The target was a YugN-like family protein.

Target sequence: MLIENSNLEGMTSDLGHLDKESEKIGFVRWQWEYTRATYDLKFTNGTDEYFLRFNTRAIEGKLENPDAVLKIEHIYIGRATFPHGLDYESPVPENILKAAKGKLEELKQALA

Starting minibinder sequence: NIEEIVMEVLKELGKRYPDLVFIEKEGDIAKVFAIDTENDLEVLIEGEDGKIKLITEKGNELEFEPESAEEATKTVQEFIDSQ

Folding the sequences together gives this model.
Amino acid sequence: MLIENSNLEGMTSDLGHLDKESEKIGFVRWQWEYTRATYDLKFTNGTDEYFLRFNTRAIEGKLENPDAVLKIEHIYIGRATFPHGLDYESPVPENILKAAKGKLEELKQALA
Amino acid sequence: NIEEIVMEVLKELGKRYPDLVFIEKEGDIAKVFAIDTENDLEVLIEGEDGKIKLITEKGNELEFEPESAEEATKTVQEFIDSQ
Repeated sequence: MLIENSNLEGMTSDLGHLDKESEKIGFVRWQWEYTRATYDLKFTNGTDEYFLRFNTRAIEGKLENPDAVLKIEHIYIGRATFPHGLDYESPVPENILKAAKGKLEELKQALA
Repeated sequence: NIEEIVMEVLKELGKRYPDLVFIEKEGDIAKVFAIDTENDLEVLIEGEDGKIKLITEKGNELEFEPESAEEATKTVQEFIDSQ
């Protein structure tokens, strides 16, 4: 499920700051390449797990340098599937979606 | 160990408060946000060094040394209910 209207898409931050602030919220960074990273936040409700995910791309520097500048791209949420996939088609419970949007607002404020 | 106690607390909280959502802080299973968006409640539950620390987003704090998961659950539920 794509999350629209978060106002995070298109924001920029250096890698060091983004890592610090997202980690405080609970995000874990994945690094695919020297120029792209994905950030995941796991939610549970006792039966299922959901990931809030945002993708980033380095617009200056490389991800080995904390001064690299990352741009936030698409943001989406999905039910976790075995082993590491996401189901973007199934509905997300309202309480999880509300919590995810709250954490996106926290991140937006921290990056502003 | 304190991690096992926190895991049991979270399990019991999920039963008592079915609308709670849980988020692991920093990927640590013993540092968890418990969130109820309907009641505007967020509590950080941290287990470390034999202690549990509870912190609300408004800054209310409680720290204690549980002797059992049952004691810890009761204390955490009372803290949540007082918010």

All structures and binding effects here are computed estimates that only experiments could confirm.

The first variant made the binder mutations Asp19→Ile, Ile23→Val and Glu24→Ser. Asp19 had formed a backbone hydrogen bond with target Asn95, Ile23 had rested against target Leu41, Phe43 and Lys103, and Glu24 had made a salt bridge with target Lys42. Predicted affinity following these mutations turned out far lower, so the start remained the running best. No reliable bound structure emerged, although the shorter valine may have underfilled a hydrophobic patch.

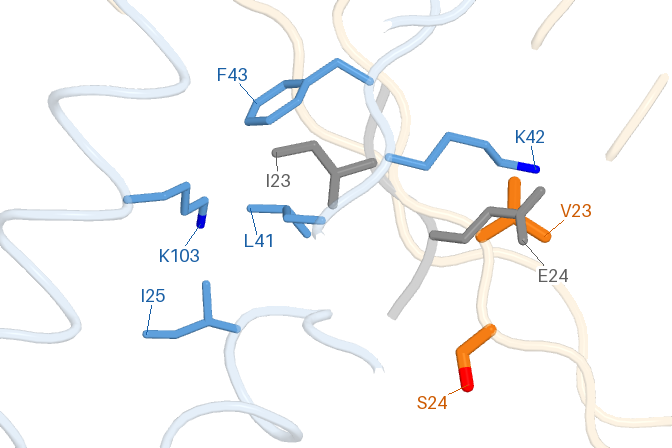
Ile23→Val and Glu24→Ser overlaid on the earlier pose near target Leu41, Lys42 and Phe43, with old side chains gray, new ones orange and target residues blue. Throughout, dashed lines are the polar contacts of just the one model drawn; the text counts only contacts that most of the models share.

Val21→Ile, in the binder's first strand, came with Thr73→Ile in its second helix. Val21 had touched target Phe43, Asn95, Ile96 and Ala99, while Thr73 had no lasting contact. In this mutant, predicted binding was preserved, and the start was retained. Ile21 kept those neighbours except Ala99, suggesting that the site tolerated an extra carbon without rewarding it.

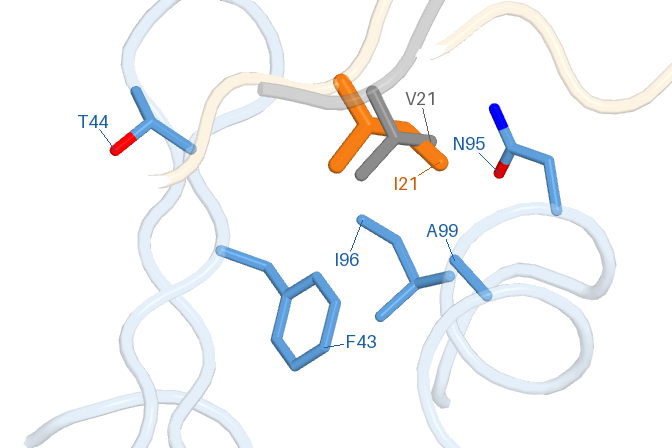
Val21→Ile among target Phe43, Asn95, Ile96 and Ala99.

Phe22→Ala, Glu24→Asn and Lys25→Asp all fell in the first strand. Phe22 had paired backbone to backbone with target Thr44, Glu24 had bridged to target Lys42, and Lys25 had grazed target Glu23, Lys24 and Gly26. Versus the running best, the variant was predicted to bind far more weakly. Its placement was uncertain, but all three replacements favor strands less and may have loosened the pairing.

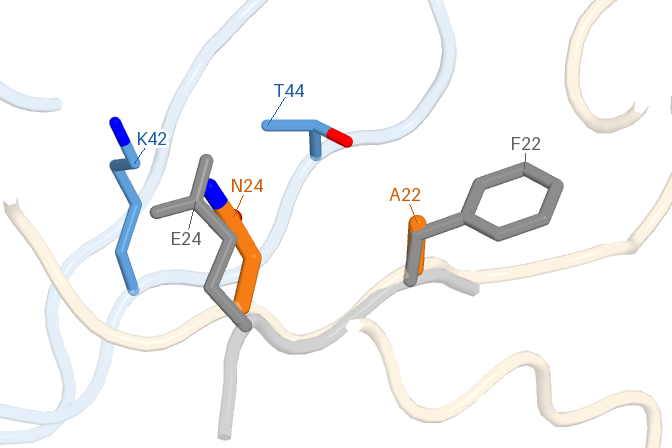
Phe22→Ala and Glu24→Asn beside target Lys42 and Thr44.

Lys25→Asn changed the same lightly touching lysine, alongside Ile55→Leu at a fourth-strand position outside the interface. The result was a binder predicted to be on par with the running best, and it was not kept. Neither new residue held a contact. Binder Ile35 now met target Ala99, while binder Glu24 lost its salt bridge, changes that may have offset each other.

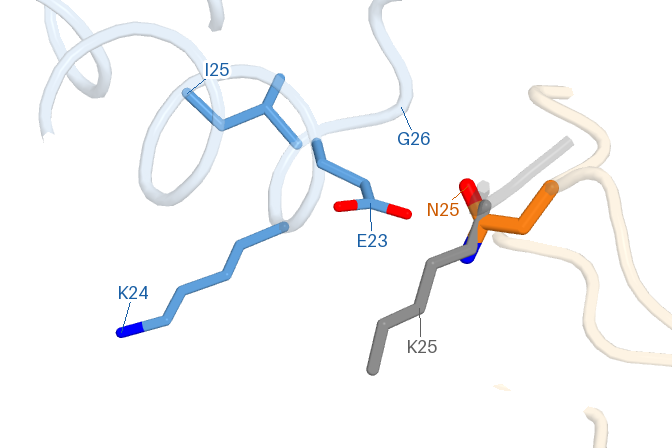
Lys25→Asn near target Glu23, Lys24, Ile25 and Gly26.

Another variant combined Glu24→Gln, Glu42→Lys and Ala69→Val. Glu24 had paired with target Lys42, and third-strand Glu42 with target Lys103, despite lying near target Glu106. Ala69 had no stable contact. What these mutations produced was weaker predicted binding. No dependable pose was found, but removing the acidic partners of both lysines plausibly cost attraction.

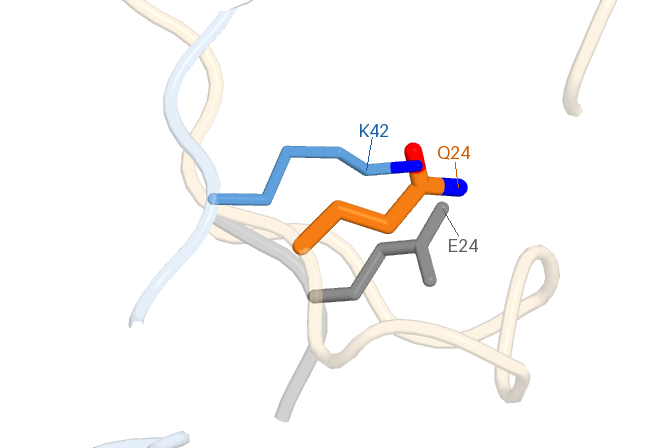
Glu24→Gln next to target Lys42.

Glu26→Leu altered a loop residue that had lain against the like-charged target Glu23, and Ile35→Lys a second-strand residue that had brushed target Lys103. Computed affinity following the pair turned out far lower. The binding geometry was unresolved, though placing one lysine near another may have outweighed any relief of repulsion between the glutamates.

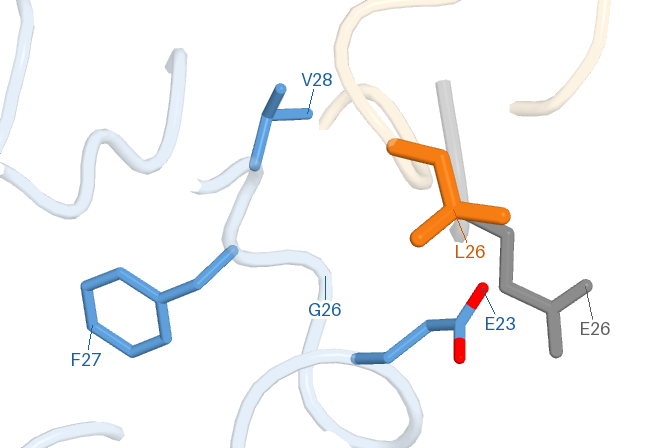
Glu26→Leu with target Glu23, Gly26, Phe27 and Val28.

Ile23→Leu and Glu24→Met changed the binder residues that had covered target Leu41, Lys42, Phe43 and Lys103. In this mutant, predicted binding was diminished, and the start still stood. With no trustworthy structure, the cause could have been the lost charge, the loss of isoleucine's strand-favoring branched shape, or both.

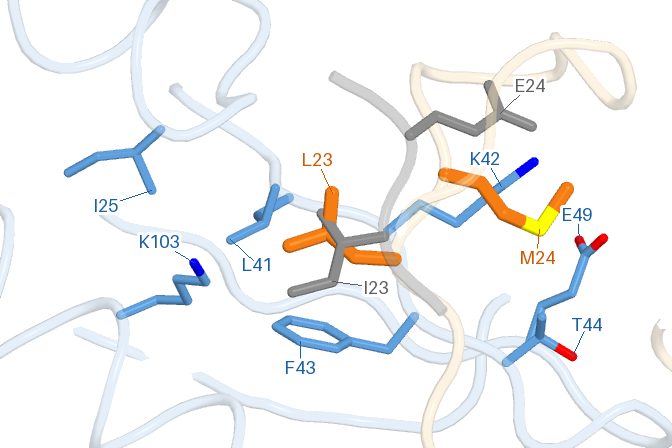
Ile23→Leu and Glu24→Met near target Leu41, Lys42, Phe43 and Lys103.

Leu10→Lys, in the first helix, was paired with Lys25→Phe. Leu10 had made no lasting contact, and Lys25 had only skimmed the end of a target helix. Against the running best, this variant was predicted to bind far more tightly, and it took over. Binder Phe25 settled against target Ile25 and Gly26, while Lys10 just reached target Thr44. Binder Ile35 met target Ala99, and binder Thr37 gained a backbone hydrogen bond with target Lys98, although the Glu24 salt bridge disappeared. Burying nonpolar surface under the ring was a plausible reason, but neither mutation was tested alone.

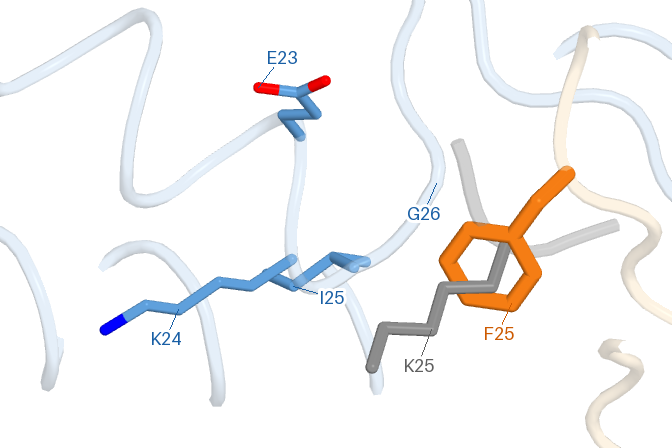
Lys25→Phe beside target Glu23, Lys24, Ile25 and Gly26.

On that new background came Leu20→Asp, Ile23→Trp and Glu26→Ala. Loop residue Leu20 had grazed target Thr44 and Asn45, Ile23 had occupied the patch around target Phe43, and Glu26 had come to rest on target Val28. These mutations gave what was expected to be a far poorer binder. It could not be placed reliably, perhaps because tryptophan was too bulky for the patch.

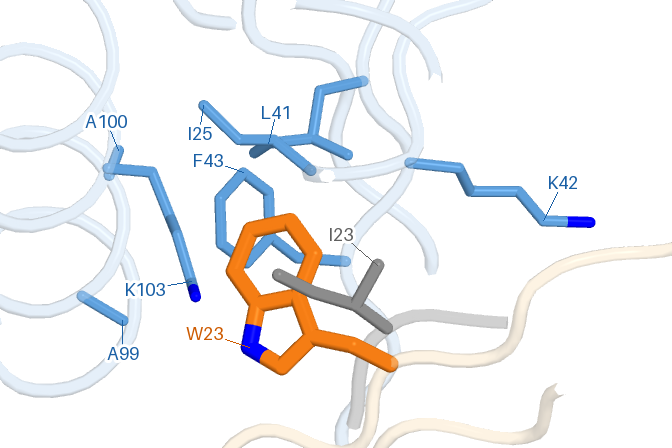
Ile23→Trp overlaid on the earlier pose near target Leu41, Phe43 and Lys103.

Lys10→Asn, Phe25→Asp and Glu42→Leu replaced binder residues that had met target Thr44, Ile25 and Lys103, respectively. What they produced was much weaker modelled binding. New contacts could not be assigned, but putting a charge against nonpolar surface and giving up a salt bridge could both have hurt.

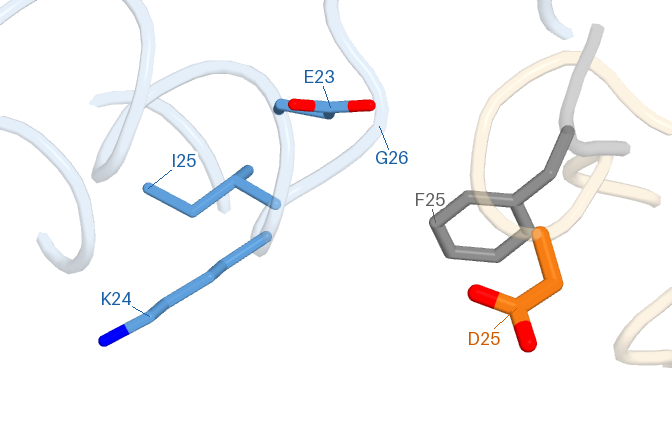
Phe25→Asp near target Glu23, Lys24, Ile25 and Gly26.

Leu20→Asn and Glu26→Tyr changed two binder loop residues, the former lightly touching target Thr44 and Asn45, the latter lying on target Val28. Predicted affinity following these mutations turned out far lower. No clear pose emerged, and the modest earlier contacts did not explain so large a drop.

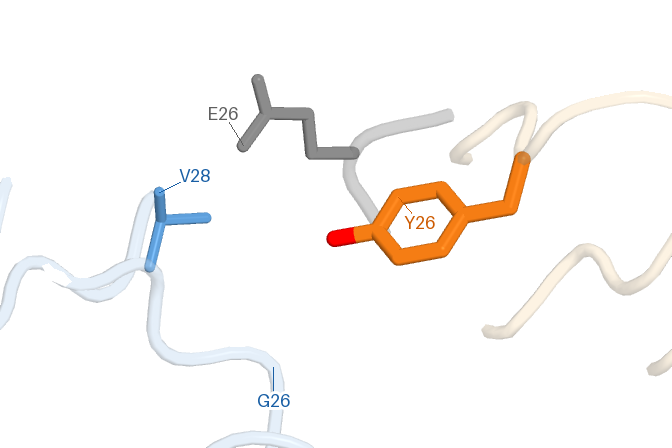
Glu26→Tyr overlaid on the earlier pose beside target Gly26 and Val28.

Ile23→Phe and Phe25→Glu altered the side chain covering target Leu41, Phe43 and Lys103 and the one covering target Ile25 and Gly26. In this mutant, computed binding was greatly diminished. The complex was too uncertain to inspect, but a ring may have crowded the first site while glutamate matched the second poorly.

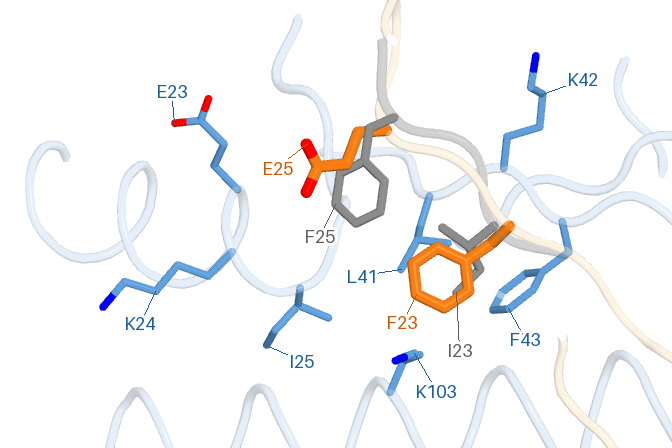
Ile23→Phe and Phe25→Glu with target Ile25, Leu41, Phe43 and Lys103.

Leu20→Phe, Thr37→Val and Glu57→Lys all lay in binder loops. Leu20 had brushed target Thr44 and Asn45, Thr37 had leaned on target Asn95, Lys98 and Ala99, and Glu57 had lacked a stable partner. Versus the running best, the variant was predicted to bind more tightly, and all three mutations were carried forward. Lys57 formed a salt bridge with target Glu106, and binder Phe20 and Pro18 gained backbone hydrogen bonds with target Asn45. Val37 kept threonine's packing but not its hydrogen bond to Lys98. Better charge matching and a better-seated loop may both have contributed.

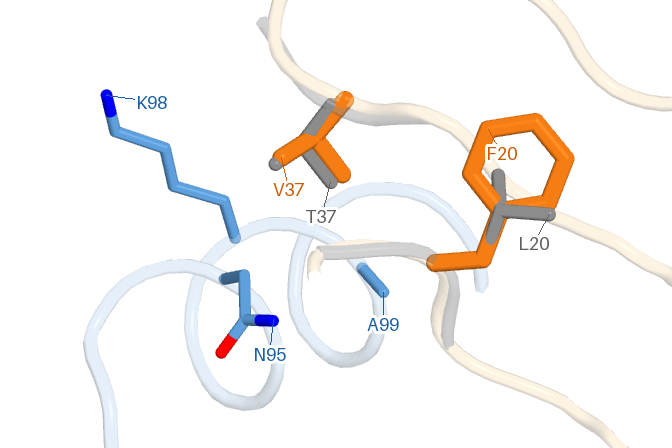
Thr37→Val and Leu20→Phe, shown with target Asn95, Lys98 and Ala99.

Asp19→Tyr came with Glu38→Gln, both in loops. Asp19 had made its backbone hydrogen bond with target Asn95, and Glu38 had only just reached target Lys98. The outcome was a binder predicted to be poorer than the running best. Tyr19 kept the bond, but Gln38 held no contact, and binder Pro18 and Phe20 lost their bonds with target Asn45, suggesting that their loop had shifted.

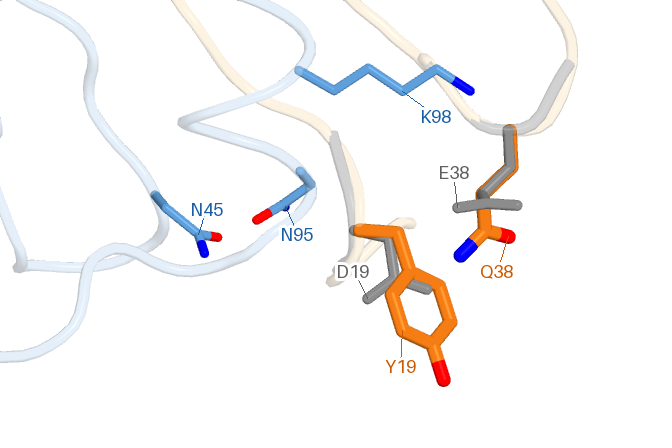
Asp19→Tyr and Glu38→Gln near target Asn45, Asn95 and Lys98.

Asp19→His and Lys57→Tyr replaced the binder's partners for target Asn95 and Glu106. What this pair produced was weaker predicted binding. His19 retained the backbone hydrogen bond, whereas Tyr57 no longer engaged the target. The missing salt bridge was a likely cause, though a cost from histidine could not be excluded.

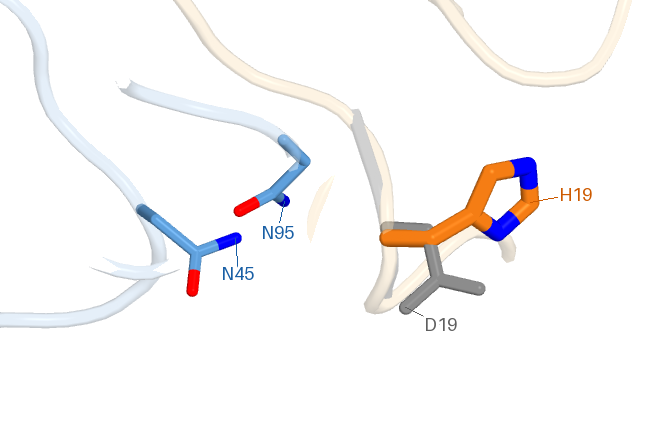
Asp19→His beside target Asn45 and Asn95.

Phe20→Gly, Phe22→Tyr and Lys57→Arg were tried together. The phenylalanines had made backbone hydrogen bonds with target Asn45 and Thr44, and Lys57 had paired with target Glu106. Modelled affinity following these mutations turned out far lower. No convincing complex was obtained. Since the other two swaps were conservative, added loop flexibility from glycine was a reasonable suspect.

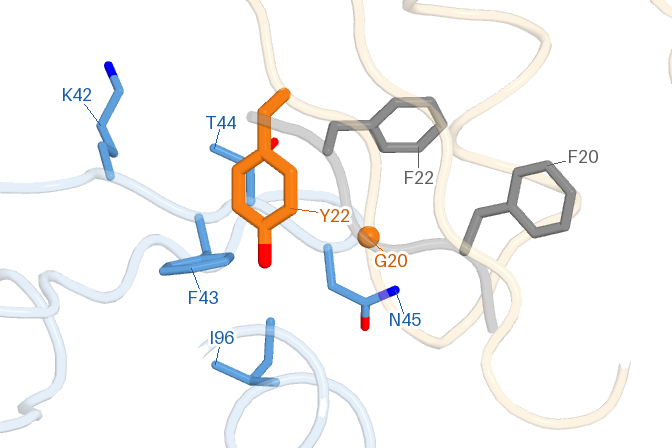
Phe22→Tyr and Phe20→Gly overlaid on the earlier pose near target Phe43, Thr44 and Asn45.

Phe33→Asp, in the second strand, came with Glu67→Lys in a loop and Ser82→Ala in the second helix. Phe33 had rested on target Ile25, while the others had no lasting contacts. In this mutant, predicted binding was enhanced, and it became the running best. Asp33 formed a salt bridge with target Lys103, and binder Lys10 gained a hydrogen bond to target Thr44. Lys67 and Ala82 stayed out of the interface, making the new charge pair a plausible explanation, though it was not isolated.

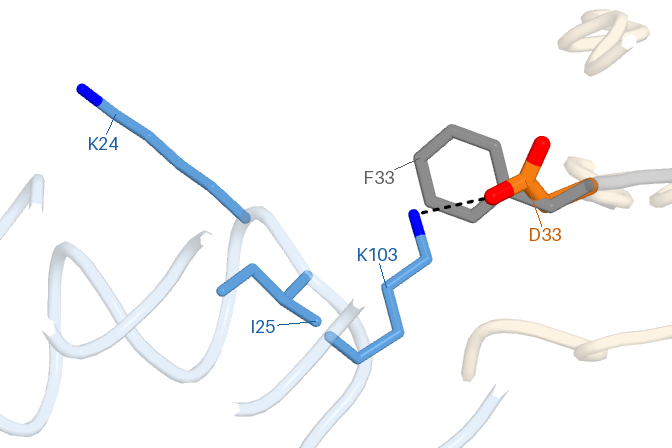
Phe33→Asp with target Lys24, Ile25 and Lys103.

That variant was the best overall and was predicted to bind far more tightly than the start. It carried Leu10→Lys, Leu20→Phe, Lys25→Phe, Phe33→Asp, Thr37→Val, Glu57→Lys, Glu67→Lys and Ser82→Ala.

Final sequence: NIEEIVMEVKKELGKRYPDFVFIEFEGDIAKVDAIDVENDLEVLIEGEDGKIKLITKKGNELEFEPKSAEEATKTVQEFIDAQ

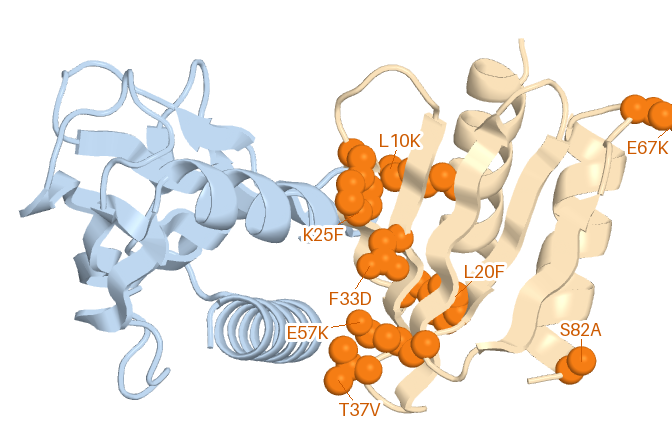
The whole final complex, with the target pale blue, the binder pale orange and side chains that differ from the start as orange spheres.

The predictions favored a binder whose first strand paired with target Thr44 through the Phe22 backbone and presented nonpolar side chains of suitable size. That meant valine or isoleucine at binder position 21 against target Phe43 and Ile96, isoleucine at 23 against target Leu41 and Phe43, and phenylalanine at 25 over target Ile25 and Gly26. Binder Ile35 and Val37 extended the packing to target Ala99, and Glu26 covered target Val28. Around this core, the favored design matched charges, with Asp33 and Glu42 facing target Lys103 and Lys57 facing target Glu106. Binder Lys10, Asp19 and Phe20 added hydrogen bonds with target Thr44, Asn95 and Asn45.

The predictions disfavored variants that replaced binder Ile23, Glu26, Glu42 or Lys57, or put an acid at 25, a ring at 19, or glycine or a small polar residue at 20. Variants replacing Glu24 also fared poorly, although its salt bridge was absent from the best design. Because every mutation came with others, these cautions applied most firmly to the combinations tried.